A Nanobody Against the Sulfur Carrier Protein ThiS: A Case Study in Stepwise Redesign

The target is ThiS from Oceanospirillaceae, a small sulfur carrier protein of thiamine biosynthesis. The binder is a nanobody of 118 residues. The structures and outcomes below were all computed by a structure prediction model, not measured, and may not reflect real binding.

Target sequence: MRLIINGEPYECRVYPGSLLALLQQLGFLSDDATAFSMRFVVALNQHIISSSRYASTALQEDDCIDVLSVITGG

Starting nanobody: QVQLQESGGGLVQAGGSLRLSCAASGYPVSDYNMGWYRQAPGKEREFVAAIYIIGMTNYADSVKGRFTISRDNAKNTVYLQMNSLKPEDTAVYYCAAREPSPYPRIYWGQGTQVTVSS

Residue numbers run sequentially along each chain and do not follow an antibody numbering scheme.

In its modelled pose, the starting design spread all three of its loops, with some help from the framework, over a mixed surface of the target. One part of that surface is greasy: F28, F36 and M38, with Y10, I5, V67 and S69 nearby. CDR2 covered this part. Y52 touched F28, F36 and M38; A50 and N58 both reached F36; I53 met Y10; I54 and M56 filled in around them. The other part is more polar, and CDR1 and CDR3 served it. The side chain of N33 hydrogen-bonded to the backbone of target L26. R98 hydrogen-bonded to the backbones of Q24 and Q25 and formed a salt bridge with D32. D31 paired with target R13 through both its charge and its backbone, and S101 joined Q25 backbone to backbone. From the framework, Y37 contacted T34 and F47 contacted F36.

Each step below made one or two swaps in the best design so far, called the parent, and was judged against it.

1. The first step was the swap R98H, in CDR3. In the R98H variant, predicted recognition of the target was much poorer than in the parent, so the starting design remained the parent. R98 had held the backbones of Q24 and Q25 and the acidic side chain of D32. H98 kept none of these contacts and rested against F36 instead. D31 also lost its backbone hydrogen bond to R13. A likely reason is that histidine is shorter than arginine and carries little positive charge at neutral pH, so it replaced neither the hydrogen bonds nor the salt bridge.

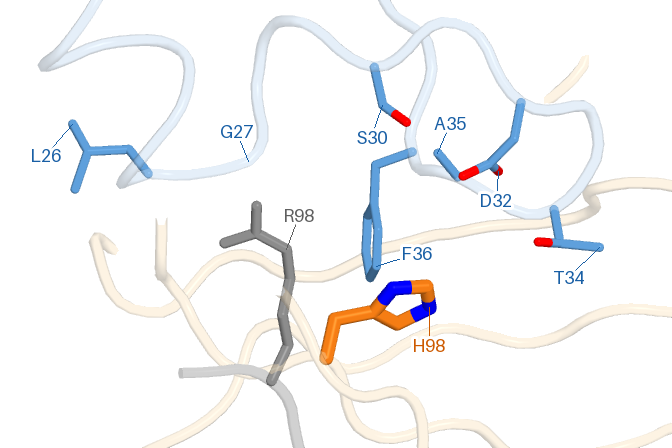
Close-up of R98H, with the old side chain in gray, the new one in orange and target residues including Q24's neighbor L26, D32, T34 and F36 in blue. Dashes in these pictures mark polar contacts in a single prediction; the text follows the consensus of the predictions, so the two can differ.

2. The next step was I53V, in CDR2, a trim of one methylene group from a greasy side chain. The I53V mutant should bind the target more avidly than its parent, and it became the new parent. V53 kept the contact with Y10 that I53 had made. Elsewhere, the salt bridge to target R13 passed from D31 to the binder's E99. The contacts do not clearly explain the gain, since one salt bridge was exchanged for another. They show only that the smaller side chain was enough to maintain the contact with Y10.

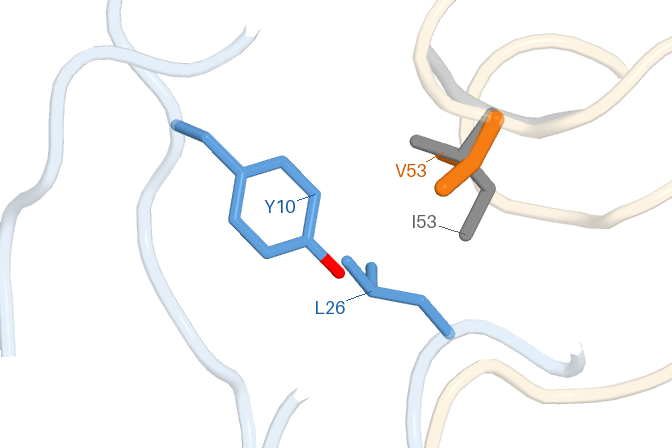
Close-up of I53V, with target residues Y10 and L26.

3. This step was A50F, also in CDR2, which put a large aromatic ring in place of a single methyl group. Modeling suggested that, upon A50F, the binder gained affinity for the target, and the swap was carried forward. Both A50 and F50 touched F36, but phenylalanine offers far more surface to that aromatic neighbor, which probably accounts for the gain. It came despite losses elsewhere: D31 gave up its backbone hydrogen bond to R13, and R98 gave up its hydrogen bond to the backbone of Q24.

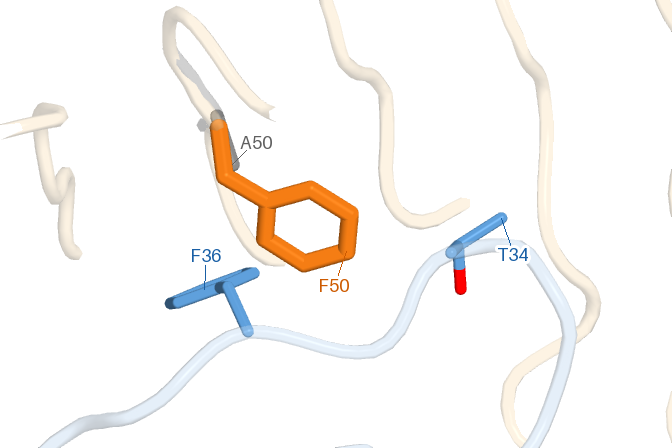
Close-up of A50F, with target residues T34 and F36.

4. Here the swap was Y52P, in the middle of CDR2. The likely result was a binder much looser than the parent, which stayed in place. In the parent, Y52 lay among G27, F28, F36 and M38, the heart of the greasy patch. With proline there, the model did not settle on a trustworthy placement, so no new contacts can be described. It can be inferred that proline, small and without an aromatic ring, could not cover the surface that tyrosine had covered.

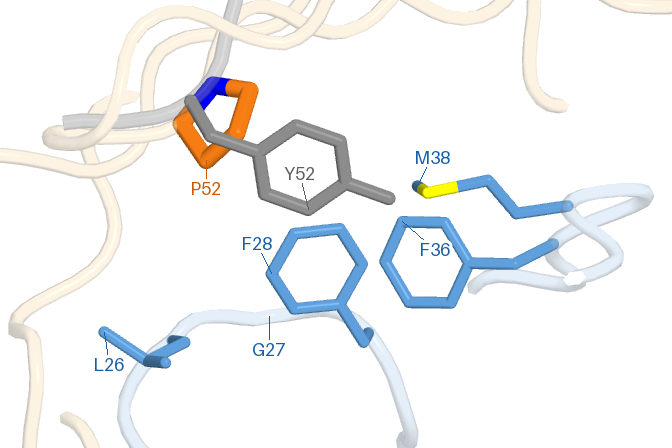
Close-up of Y52P, with target residues L26, G27, F28, F36 and M38.

5. Two swaps were made together: F50A in CDR2, which restored the original alanine, and R98W in CDR3. In the F50A, R98W variant, recognition of the target was predicted to be much poorer than in the parent, and neither swap was kept. F50 had covered F36, while R98 had held the backbone of Q25 and the charge of D32. The model placed neither replacement with confidence. Tryptophan has no positive charge to offer D32, which fits the earlier result with histidine, but this pair cannot show how much of the loss belonged to each swap.

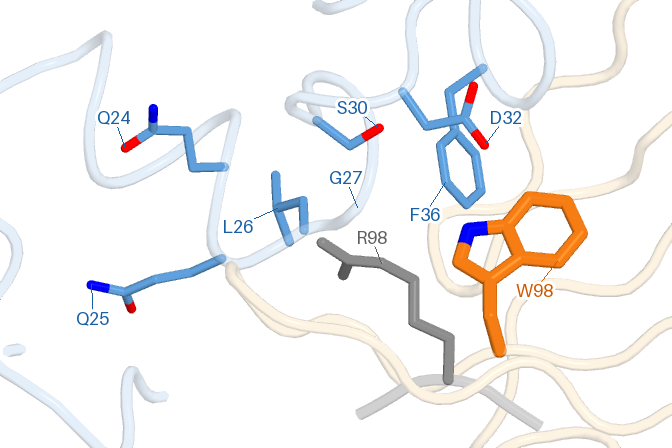
Close-up of R98W, with target residues including Q24, Q25, D32 and F36.

6. This step paired F50Y in CDR2 with E99Y in CDR3. The double mutant should bind the target about as well as the parent does, and the parent was unchanged. Y50 kept the contact with F36. E99 had only grazed Q25, whereas Y99 hydrogen-bonded to target R13 and lay against it. R98 also regained the backbone of Q24, and the framework residue W108 reached T34. These added contacts brought no predicted advantage, and the contact list does not say why.

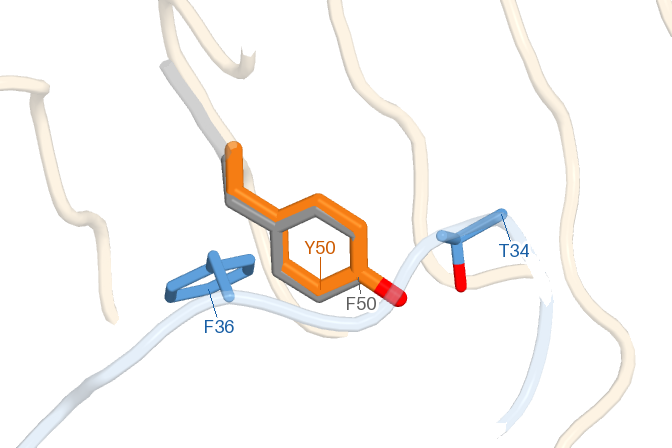
Close-up of F50Y, with target residues T34 and F36.

7. The swap was S101F, in CDR3. Modeling suggested that, upon S101F, the binder lost a great deal of affinity for the target, and the parent was retained. S101 had joined Q25 backbone to backbone. F101 lost that link and leaned on Q24 instead. The disturbance spread: R98 let go of the backbone of Q25, though it gained a hydrogen bond to S30, and P102 lost V14 and Q25. The probable cause is bulk, a large ring where a small side chain had let the loop lie close to the target.

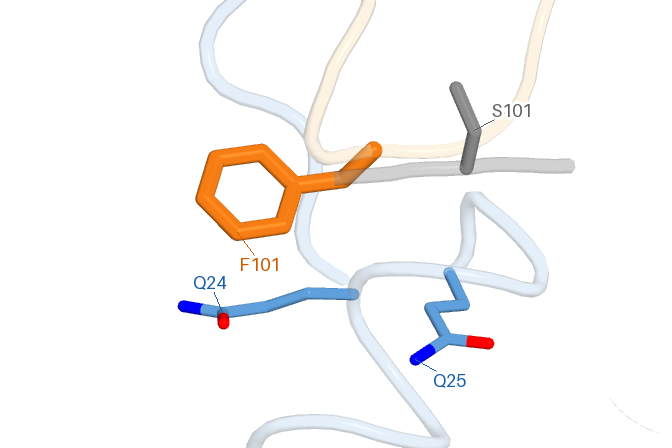
Close-up of S101F, with target residues Q24 and Q25.

8. Two CDR2 swaps were combined: F50Y and N58Y. The likely result was a binder tighter than the parent, and the pair was carried forward together. Y50 still covered F36. N58 had touched F36 and M38, and Y58 kept both and added S69. R98 again reached the backbone of Q24, and W108 again met T34, but both contacts had also appeared with F50Y in the earlier pair that came out level. An extra aromatic ring beside F36 and M38 may therefore be what helped, although N58Y was not tried alone.

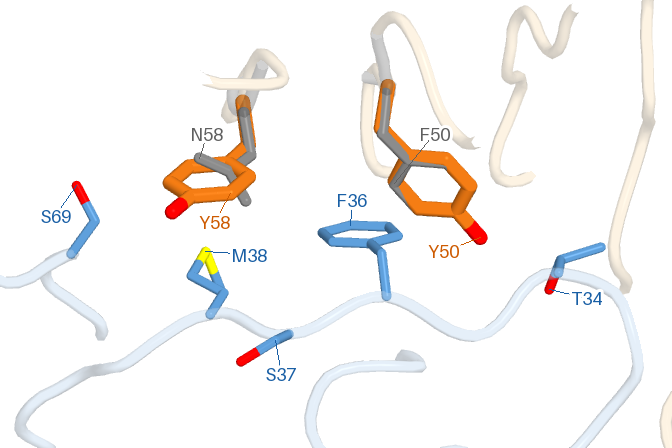
Close-up of F50Y and N58Y, with target residues T34, F36, S37, M38 and S69.

9. The swap was N33L, in CDR1. In the N33L variant, recognition of the target was predicted to be much poorer than in the parent, which was kept. The side chain of N33 had hydrogen-bonded to the backbone of L26. L33 could only lie against G27. Y37 lost its contacts with T34, and Y52 lost F36. Leucine is close to asparagine in size but cannot hydrogen-bond through its side chain, so the loss of that polar link is the likeliest explanation.

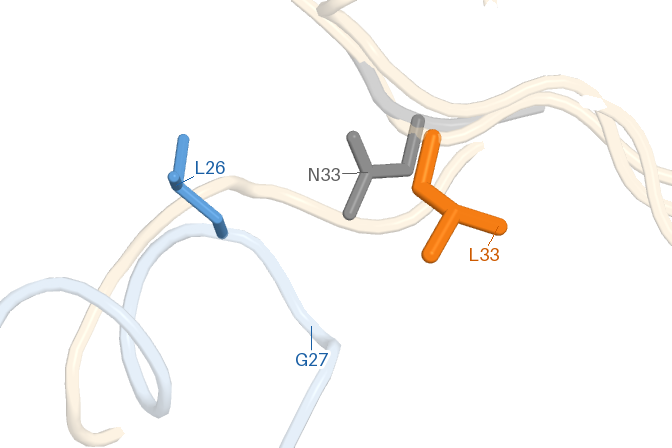
Close-up of N33L, with target residues L26 and G27.

10. The swap was Y52T, at the center of CDR2. The Y52T mutant should bind the target far less avidly than the parent, so it was not adopted. Y52 had spanned F28, F36 and M38, and T52 kept only F28. M56 lost M38 and S69, and I54 lost F28. N33 gained a hydrogen bond to the backbone of Q25, and Y58 gained F28, but neither made up the difference. Threonine is presumably too small to fill the space left by a tyrosine.

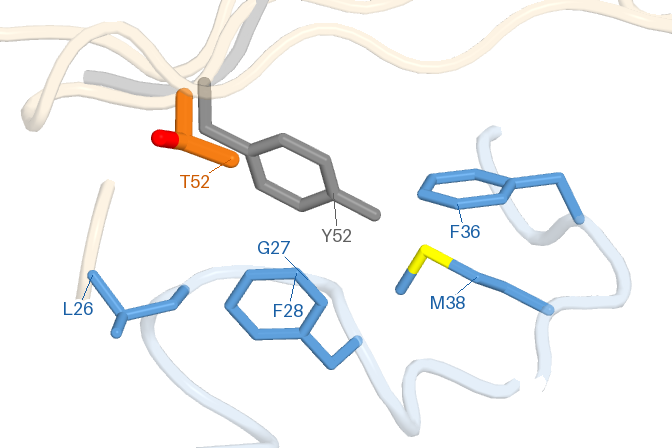
Close-up of Y52T, with target residues L26, G27, F28, F36 and M38.

11. The swap was R98K, in CDR3, one positive residue for another. Modeling suggested that, upon R98K, the binder lost much of its affinity for the target, and the parent stood. This swap is instructive because K98 kept the salt bridge with D32 but lost the hydrogen bonds to the backbones of Q24 and Q25. Positive charge alone therefore seems insufficient here. Arginine's larger, more richly hydrogen-bonding head group appears to be needed as well. Two smaller contacts also went, Y58 with S69 and W108 with A33.

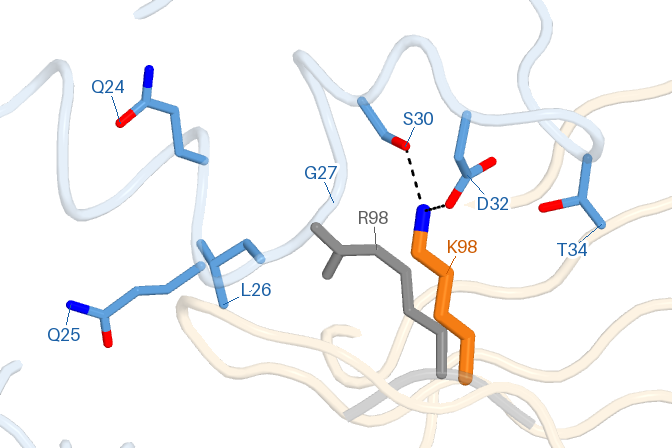
Close-up of R98K, with target residues including Q24, Q25, D32 and T34.

12. The swap was I106L, near the end of CDR3. The likely result was a binder on par with the parent, which was left as it was. I106 had rested against D32 and T34, and L106 did the same. The two side chains are equal in size and equally greasy, which fits the level outcome.

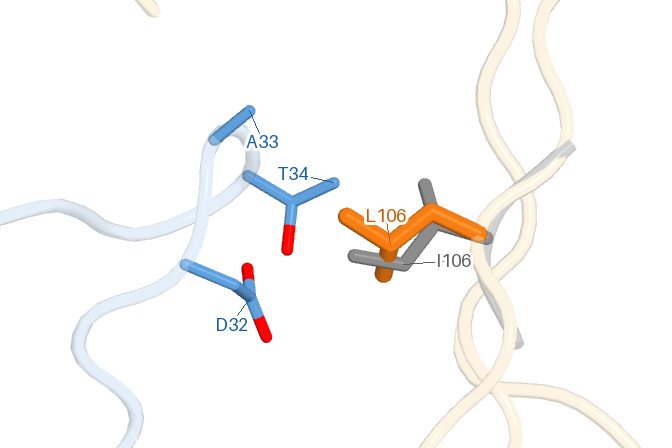
Close-up of I106L, with target residues D32, A33 and T34.

13. Two CDR2 swaps were made together: Y52L, and Y58N, which restored the original asparagine. In the Y52L, Y58N variant, recognition of the target was predicted to be much poorer than in the parent, and neither swap was kept. L52 held F28 but lost F36 and M38. N58 held M38 but lost F36 and S69. R98 also lost its hydrogen bonds to the backbones of Q24 and Q25. Leucine is greasy but not aromatic, so greasiness alone may not suffice at position 52, though the share owed to Y58N is unknown.

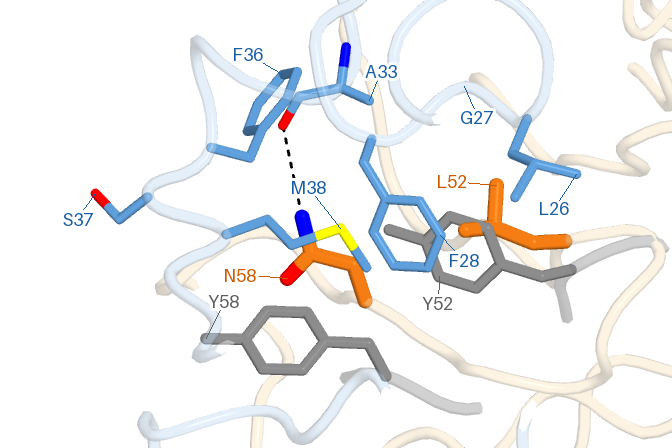
Close-up of Y52L and Y58N, with target residues including F28, F36, S37 and M38.

14. The swap was Y52Q, again in CDR2. The Y52Q mutant should bind the target far less avidly than the parent, and the parent remained. Q52 gained a hydrogen bond to the backbone of L26 and kept F28, but F36 and M38 were lost. M56 also lost M38, and Y58 lost S69. One new polar link apparently did not repay the aromatic surface given up.

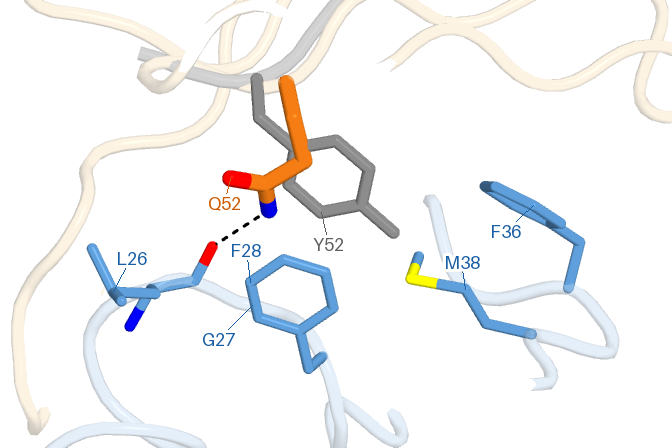
Close-up of Y52Q, with target residues L26, G27, F28, F36 and M38.

15. The swap was Y50A, which took CDR2 back to its original alanine at this position alone. Modeling suggested that, upon Y50A, the binder lost much of its affinity for the target, and the parent was kept. A50 still touched F36, and M56 gained V67, so a bare list of contacts understates the change. The likely reason is the missing ring: a methyl group covers much less of F36 than a tyrosine does.

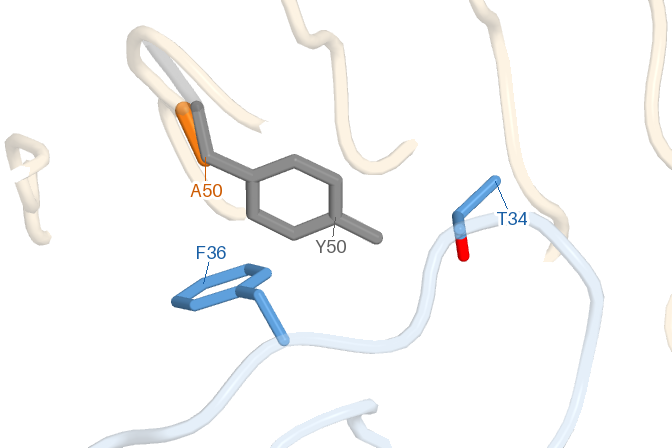
Close-up of Y50A, with target residues T34 and F36.

16. The swap was D31Y, in CDR1. The likely result was a binder on par with the parent, which did not change. In the parent, the backbone of D31 hydrogen-bonded to target R13. Y31 lost that bond but laid its side chain against the same arginine. One contact with R13 seems to have stood in for the other.

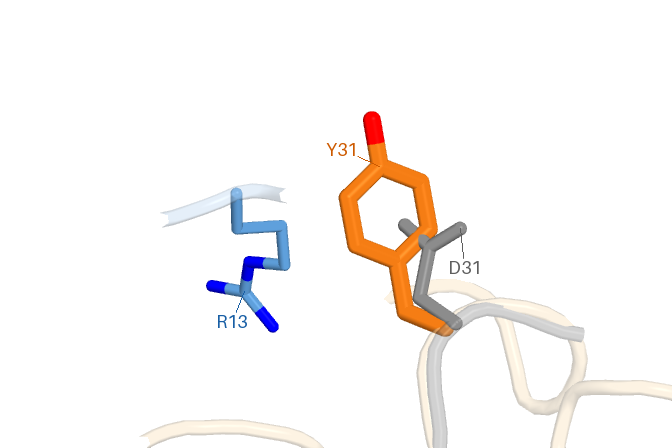
Close-up of D31Y, with target residue R13.

17. The swap was Y58H, in CDR2. In the Y58H variant, predicted recognition of the target was about equal to that of the parent, so the parent stayed. Y58 had touched F36, M38 and S69, and H58 kept the first two. Histidine is smaller but still aromatic, which may be why it served. The contact with S69 appears dispensable.

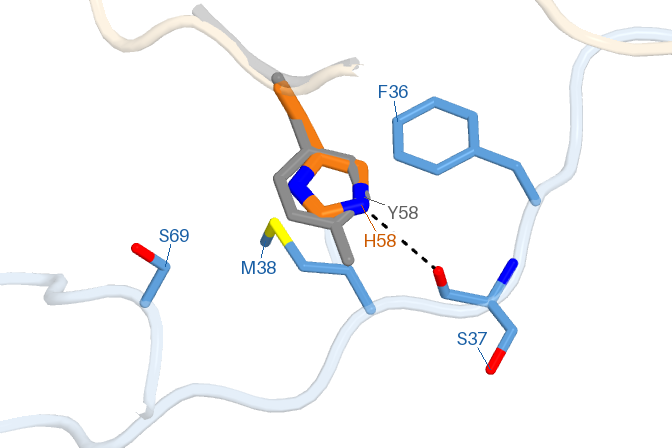
Close-up of Y58H, with target residues F36, S37, M38 and S69.

18. Two CDR2 swaps were made together: Y50R and V53S. The double mutant should bind the target far less avidly than the parent, and neither swap was adopted. R50 exchanged its predecessor's contact with F36 for a hydrogen bond to that residue's backbone. S53 kept only a faint brush with Y10 and L26. Y52 lost F36 as well. Replacing an aromatic ring with a charged chain beside F36 probably hurt, but the part played by V53S cannot be separated.

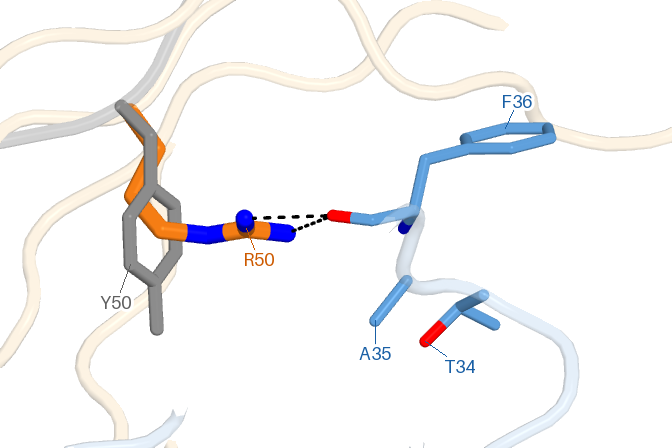
Close-up of Y50R, with target residues T34, A35 and F36.

The best design overall was thus the parent set by the F50Y, N58Y pair. It differs from the starting nanobody by A50Y, I53V and N58Y, all in CDR2, and it is predicted to bind much better than that start. The model placed its interface with confidence.

Final nanobody: QVQLQESGGGLVQAGGSLRLSCAASGYPVSDYNMGWYRQAPGKEREFVAYIYVIGMTYYADSVKGRFTISRDNAKNTVYLQMNSLKPEDTAVYYCAAREPSPYPRIYWGQGTQVTVSS

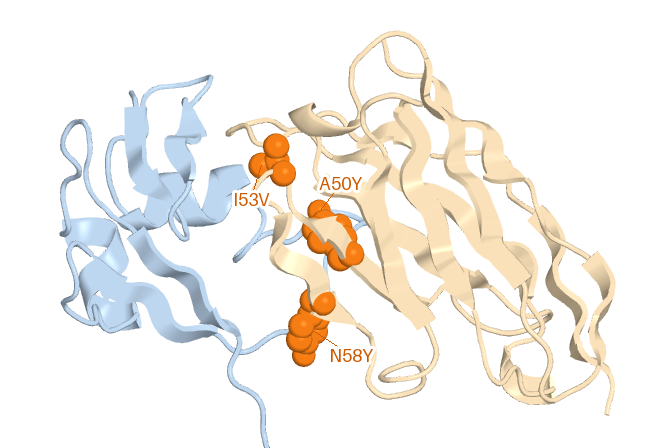
The whole final complex, with the target in pale blue, the binder in pale orange and the side chains that differ from the start as orange spheres.

What the predictions favor for this target is an aromatic CDR2 over the greasy patch, flanked by a few exact polar contacts. Binder position 52 wants tyrosine, to span F28, F36 and M38. Proline, threonine and glutamine were each much worse there, and leucine was much worse in a pair. Position 50 wants a large aromatic residue, phenylalanine or tyrosine, against F36. Alanine gave up much of the predicted binding, and arginine fared badly alongside V53S. Position 58 accepts tyrosine or histidine beside F36 and M38. Asparagine looks weaker, but it was only ever compared in pairs. At position 53, valine was preferred to isoleucine next to Y10, while serine remains unresolved.

On the polar side, position 98 wants arginine, which can both pair with D32 and hold the backbones of Q24 and Q25. Lysine and histidine were each much worse, and tryptophan failed in a pair. Position 33 wants asparagine, for the backbone of L26, and not a greasy leucine. Position 101 favors the small serine, which keeps the loop's backbone on Q25, over a bulky phenylalanine. There is more freedom at position 106, where isoleucine and leucine were equivalent against D32 and T34, and at position 31, where aspartate and tyrosine both met R13.

The things to avoid are small or non-aromatic side chains over F28, F36 and M38, the loss of arginine's hydrogen bonds near Q24 and Q25, and bulk where CDR3 runs close to the target. Y37, F47, I54, M56, P100, P102 and W108 also make contact but were never varied, so their importance remains open.